The binder covers a patch of helices and loops on a thioredoxin domain-containing protein from an Acidobacteriota bacterium. The patch mixes an exposed tryptophan and other hydrophobic side chains with polar and charged ones. The binder is a nanobody, numbered sequentially along its chain. All structures here are computer models, and all binding outcomes are predictions drawn from them.

Target sequence: MRTFALFAAFCLSAGSSAAAKLVEIREPARIVDAFAPAASLRVVNVWATWCVPCVEEMSDLRAIGDIFGTQVSIVGVSLDDMIPADRAATRQKVAAFLDQKRISYSNLYYSGKSDALADALRFNGEIPITIIYDRRGRELWRRQGKIDRQKTIAEIKKLLRRNP

Starting nanobody: QVQLVESGGGLVQAGGSLRLSCAASGRDVDIPVMGWFRQAPGKEREFVAVVYVHLDDTDYAHSVKGRFTISRDNAKNTVYLQMNSLKPEDTAVYYCAVLAPEVGGRPRIYWGQGTQVTVSS

Predicted starting complex, target first:
């Protein structure tokens, strides 16, 4: 007699939360290390827990990640370090926030200079901002301010056709 | 521009209490984070307390937990620091700080001028 496979539930419970995957970086150049290498498109989203429009669009980014799966690699870059509080406590608070929002895509805690990030990504420092690159790092599209879910899905479908 | 006006500092005996206030004014902008910092003579400025407005959450330096309480007026852009059981080592210039967007939308920290708190033994 074969026993029932009772092991499937244990595999799911062993999964890590977004809190366990919140990596600190000090240099914008380290963002590239967080992308899934097989993805055709790389998405950077700069945000913070104190940024209301950033938080409002998180469900849309989560839905985009779910729709496109491994074709699209999303990396969030948190600016919560801008507040000169306890860095370790703030990083833990961001990780808990991502877990509460059920964010499964990669996130980075940026502890470098905010103007260095703005320079590297060529934006004015205003968040949220979402930028889409091909796998070689060529910028394909950007949105300053909140994304629109349906318009962004349509744009990603177009970009995927042109960047298999 | 965001302007910060602090008040409530002064001289107090050890074991006493003070309440600091900080009113933010100027542009009608969302202020998601408000906090208090302090600098004693010959020391670096240090974190004291912060409130995260949209998270409805607070945090404190270990040296002040249980003695200090940060709060805000929901109808105003005003943050308070209630300081109880004061000790001589709490003597410092206390600074209010807020995070707000500057013109053009970039997040920036604005600092007050500071208010002196002196705790005599």
């Amino acid at each position: 007699m074969r026993t029932f496979a009772l092991f499937a539930a244990f595999c799911l419970s062993a999964g890590s939360s977004a809190a366990a995957k919140l990596v600190e970086i000090r240099e914008p150049a380290r963002i590239v290390d967080a992308f899934a290498p097989a993805a055709s498109l790389r998405v950077v989203n700069v945000w913070a827990t104190w940024c209301v429009p950033c938080v409002e669009e998180m469900s849309d980014l989560r839905a985009i990640g779910d729709i496109f799966g491994t074709q699209v690699s999303i990396v969030g870059v948190s600016l919560d370090d801008m507040i000169p509080a306890d860095r370790a406590a703030t990083r833990q608070k961001v990780a808990a926030f991502l877990d509460q929002k059920r964010i499964s895509y990669s996130n980075l805690y940026y502890s470098g200079k905010s103007d260095a990030l703005a320079d590297a990504l060529r934006f004015n420092g205003e968040i949220p901002i979402t930028i889409i690159y091909d796998r070689r790092g060529r910028e394909l599209w950007r949105r300053q301010g909140k994304i629109d879910r349906q318009k962004t899905i349509a744009e990603i479908k177009k970009l995927l056709r042109r960047n298999p | 521009q965001v302007q910060l006006v602090e008040s409530g500092g002064g001289l107090v005996q050890a074991g006493g209490s003070l309440r600091l206030s900080c009113a933010a004014s100027g542009r009608d902008v969302d202020i998601p984070v408000m906090g208090w910092f302090r600098q004693a003579p010959g020391k670096e400025r240090e974190f004291v307390a912060v409130v995260y407005v949209h998270l409805d959450d607070t945090d404190y330096a270990h040296s002040v937990k249980g003695r200090f309480t940060i709060s805000r007026d929901n109808a105003k852009n005003t943050v308070y620091l209630q300081m109880n059981s004061l000790k001589p080592e709490d003597t410092a210039v206390y600074y209010c700080a807020v995070l707000a967007p500057e013109v053009g939308g970039r997040p920036r920290i604005y600092w007050g001028q500071g208010t002196q708190v002196t705790v005599s033994s």

Each candidate edits the baseline, meaning the best design so far.

## Candidate 1: L99Y

The binder's L99, in CDR3, rests against the target's W50 and I83. With L99Y, predicted binding comes out weaker than for the baseline. Tyrosine meets W50 and M82 and hydrogen-bonds to the G125 backbone, but the pose shifts and CDR2 loses contact with the target's V52, K93 and F97. The larger ring probably fits only by displacing the binder.

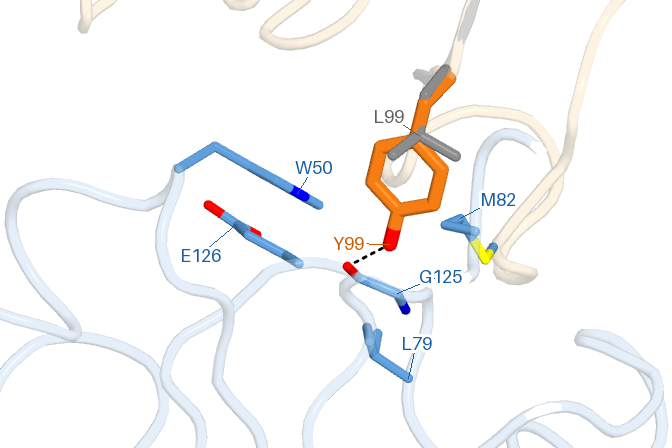
L99Y near target W50, M82 and G125, with the old binder overlaid on the new pose, the old side chain gray, the new one orange and target residues blue. Dashes in these pictures mark polar contacts in a single prediction; the text goes by what most predictions agree on, which may be fewer bonds.

## Candidate 2: I109Y

In CDR3, I109 grazes the target's M82, I83 and P84. The I109Y edit greatly decreases predicted affinity. Tyrosine settles against P84, and no lost contact elsewhere explains the drop. Its bulk may be awkward here.

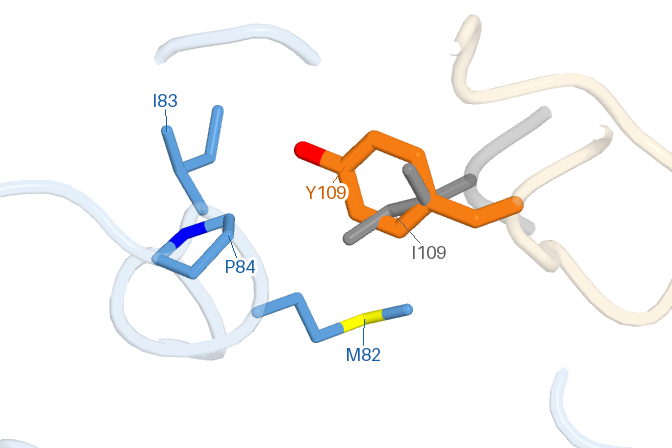
I109Y beside target M82, I83 and P84.

## Candidate 3: P32I and G105S

P32 in CDR1 lies against target W50, while G105 in CDR3 skims target E126. Following P32I and G105S, the binder is expected to bind much less tightly. Both new residues keep those neighbours, but binder L55 leaves F97 and binder P107 leaves M82. Replacing proline or glycine can reshape a loop, though neither edit can be singled out.

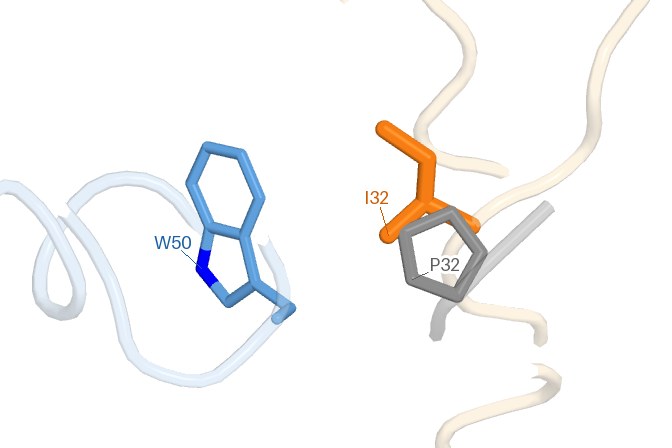
P32I beside target W50.

## Candidate 4: G105L

This edit changes only G105, at the fringe of target E126. For G105L, predicted binding is lower. Leucine merely brushes N124 and E126, so it may cost the loop glycine's flexibility while burying little hydrophobic surface in return.

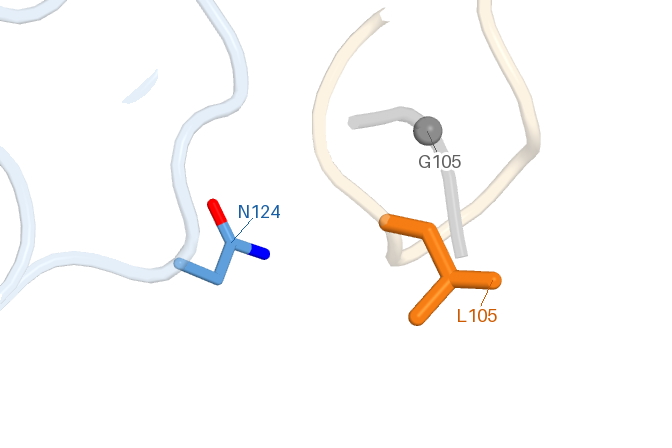
G105L near target N124, with the old binder overlaid on the new pose.

## Candidate 5: T58S and L99E

T58 in CDR2 lightly touches target K93, and L99 sits against target W50 and I83. In the T58S, L99E variant, the modelled association is far weaker than in the baseline. The pose is too uncertain to read contacts from. A charge against hydrophobic residues is a plausible cause, but the two edits are not separated.

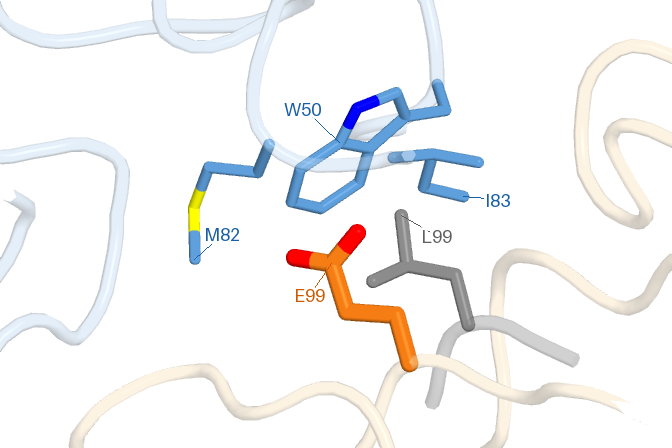
L99E with target W50, M82 and I83.

## Candidate 6: R106K

R106 in CDR3 hydrogen-bonds to the backbone of target N124 and leans on G125. With R106K, predicted binding comes out stronger. Lysine keeps the G125 contact and trades the hydrogen bond for a salt bridge with target D115, which likely explains the gain. R106K enters the baseline.

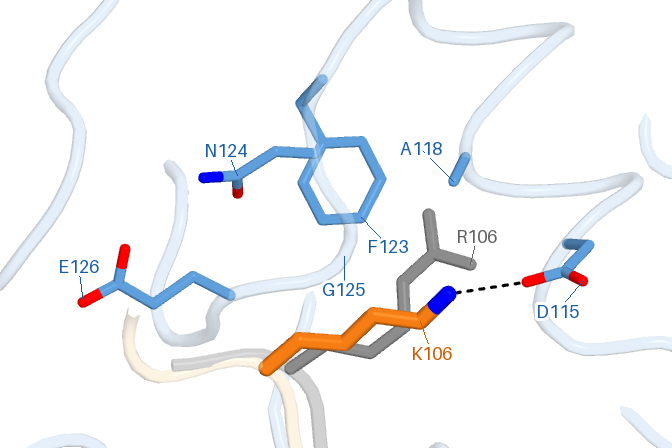
R106K among target D115, N124 and G125.

## Candidate 7: P107T

P107 in CDR3 contacts the target's W50 and M82. The P107T edit sharply decreases predicted affinity. Threonine retains only W50, and its small, branched side chain may cover the tryptophan less well than a ring does.

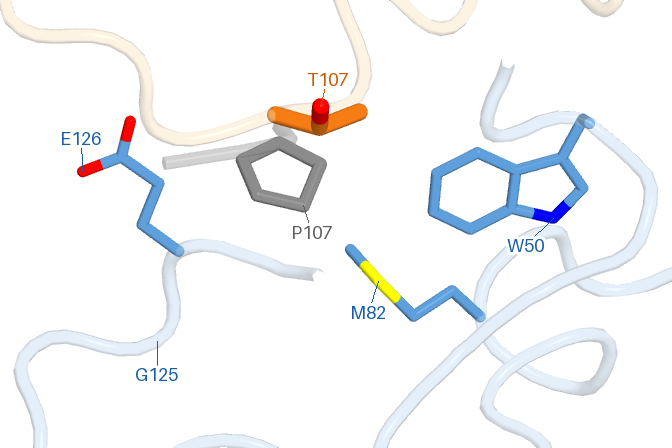
P107T beside target W50 and M82.

## Candidate 8: G104P

G104 in CDR3 makes glancing contact with target N124 and E126. Following G104P, the binder is predicted to bind far less tightly. Proline only skims E126, the salt bridge from binder K106 to D115 disappears, and binder L99 leaves I83. Proline's constrained backbone probably bends the loop out of position.

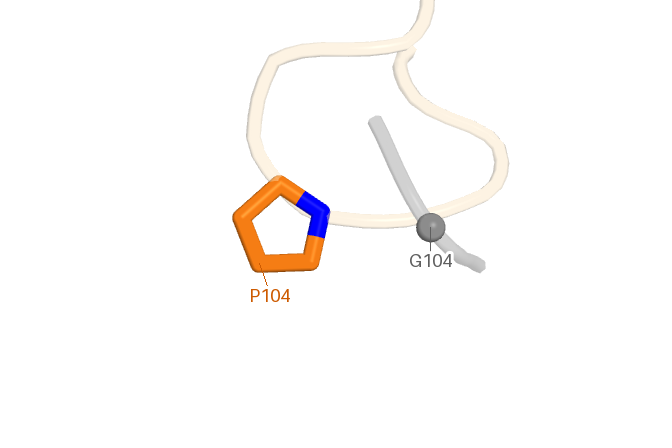
G104P, with the old binder overlaid on the new pose and no target residue close enough to draw.

## Candidate 9: D59K

In this baseline, D59 of CDR2 lies against target K93. For D59K, computed binding is much lower. The new lysine hardly reaches K93, and binder L99 again leaves I83. Repulsion between the two lysines is a likely reason.

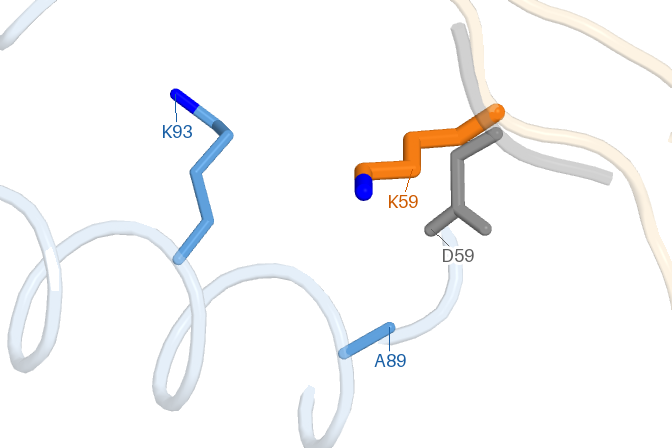
D59K near target A89 and K93.

## Candidate 10: G104T and P107H

G104 borders target N124 and E126, and P107 contacts target W50 and M82. In the G104T, P107H variant, the modelled association is stronger than in the baseline. Threonine stays at the fringe, and histidine touches W50 but not M82, so losing M82 here need not be costly. An aromatic ring may suit the tryptophan, but the contacts do not show which edit helps. Both join the baseline.

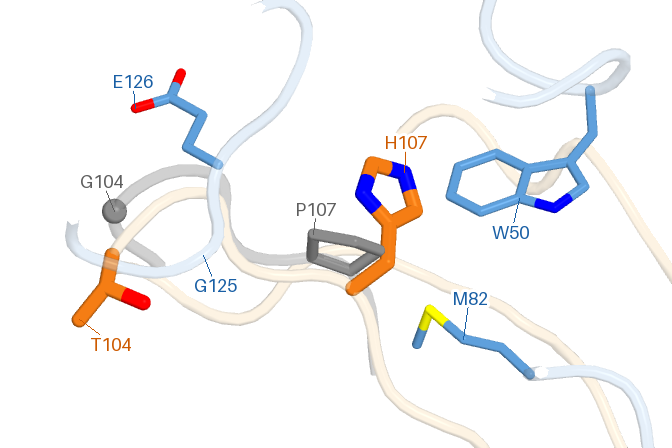
P107H and G104T near target W50, M82, G125 and E126.

## Candidate 11: D59Q

D59 now only grazes target A89 and K93. With D59Q, predicted binding comes out stronger. Glutamine hydrogen-bonds to the target's T90 and D86 backbone. Binder F37 gains I83 and L99 gains M82, although L55 leaves F97. The longer, neutral amide probably reaches partners that aspartate cannot, without lysine's repulsion. D59Q is carried forward.

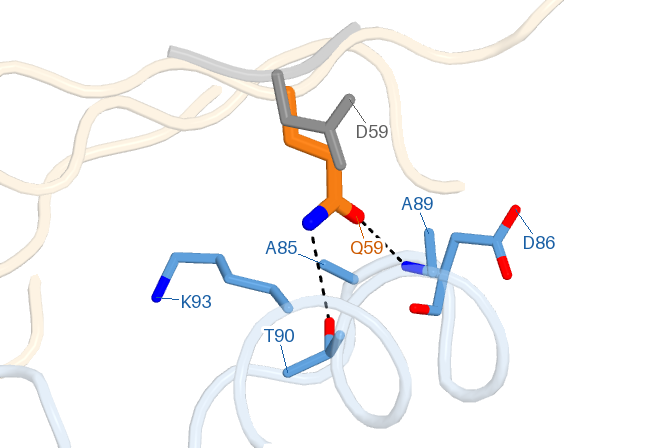
D59Q among target D86, A89, T90 and K93.

## Candidate 12: Q59D and E102Y

Q59 hydrogen-bonds to target D86 and T90, whereas E102 in CDR3 has no consistent partner on the target. Together, Q59D and E102Y greatly decrease predicted affinity. Aspartate loses those bonds, and tyrosine finds no lasting contact. Undoing the previous gain likely accounts for part of the drop, leaving the share of E102Y unknown.

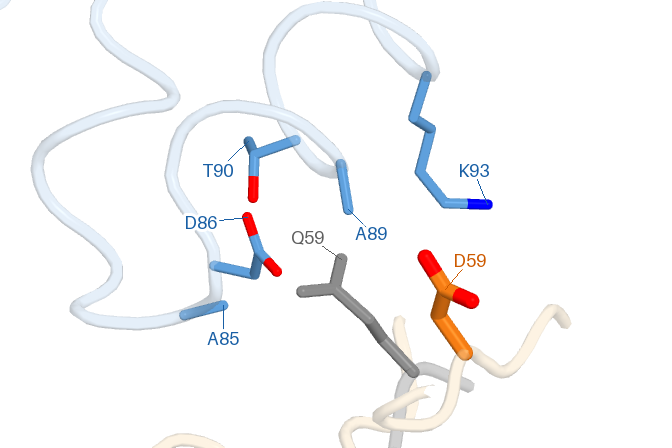
Q59D near target D86, A89, T90 and K93.

## Candidate 13: Y52D

The binder's Y52, in CDR2, rests on target K93. Following Y52D, the binder is expected to bind less tightly. Aspartate forms no salt bridge with K93 and only brushes T49 and W50. It is probably too short to replace a ring lying along the lysine's side chain.

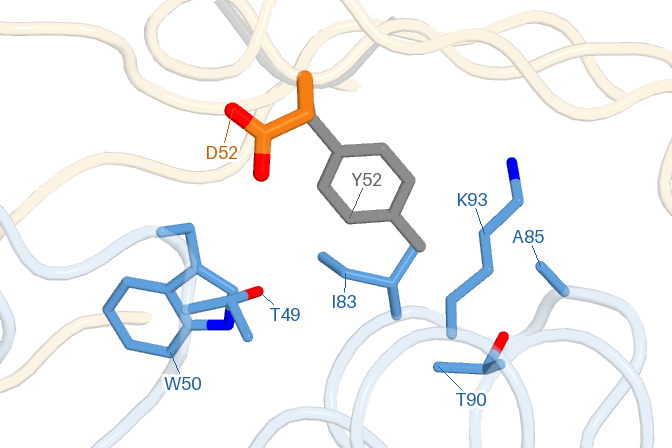
Y52D near target T49, W50 and K93.

## Candidate 14: K106L

K106 pairs with target D115 and leans on G125. For K106L, predicted binding is far lower. Leucine contacts S114 and G125 but cannot form the salt bridge, and binder Y52 loses K93. Both lysine and arginine make polar bonds from this position, and hydrophobic contact appears to be a poor substitute.

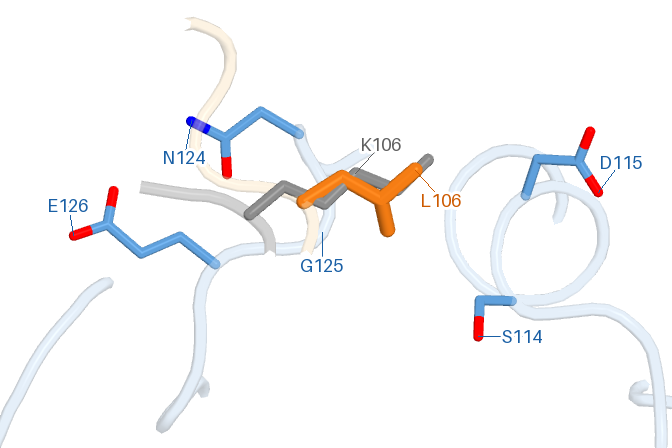
K106L among target S114, D115 and G125.

## Candidate 15: L55G

L55 in CDR2 now sits against target T49. In the L55G variant, the modelled association is weaker than in the baseline. Glycine makes no lasting contact, binder H54 leaves V52, and Q59 loses its bond to D86. Leucine may help hold the whole loop in place.

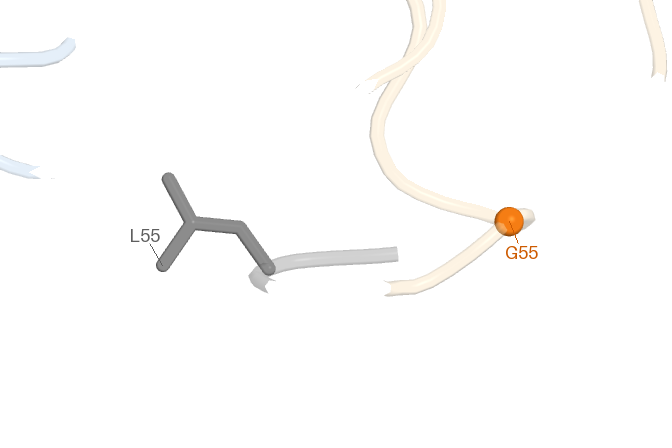
L55G, with the old binder overlaid on the new pose and no target residue close enough to draw.

## What this target wants

The best design is candidate 11, carrying D59Q, G104T, P107H and R106K. It is predicted to bind far better than the start, with a confidently modelled interface.

Final nanobody: QVQLVESGGGLVQAGGSLRLSCAASGRDVDIPVMGWFRQAPGKEREFVAVVYVHLDDTQYAHSVKGRFTISRDNAKNTVYLQMNSLKPEDTAVYYCAVLAPEVTGKHRIYWGQGTQVTVSS

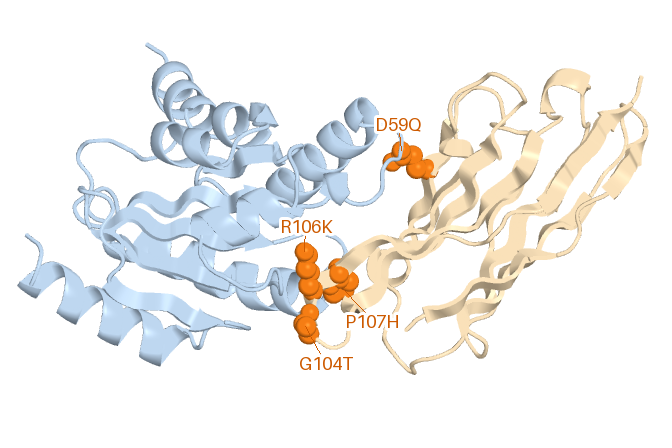
The final complex, with the target pale blue, the binder pale orange and side chains that differ from the start as orange spheres.

The predictions favor snug coverage of the target's hydrophobic patch. The binder's P32, V33, L99 and H107 surround W50, while V33, F37, L99 and I109 cover the stretch from M82 to P84, and F47 meets A85 and D86. Leucine at 99 and isoleucine at 109 each fare better than tyrosine, and a ring seems to suit 107.

Around that core, they favor specific polar partners: lysine at binder position 106 for D115, and glutamine at 59 for T90 and the D86 backbone. Binder T104, which arrived together with H107, makes a backbone hydrogen bond to N124 in the final model. CDR2 does best keeping Y52 against K93 and L55 against T49.

The changes to avoid, by these predictions, are a positive charge at 59, proline at 104, leucine at 105 or 106, threonine at 107, and trimming 52 to aspartate or 55 to glycine.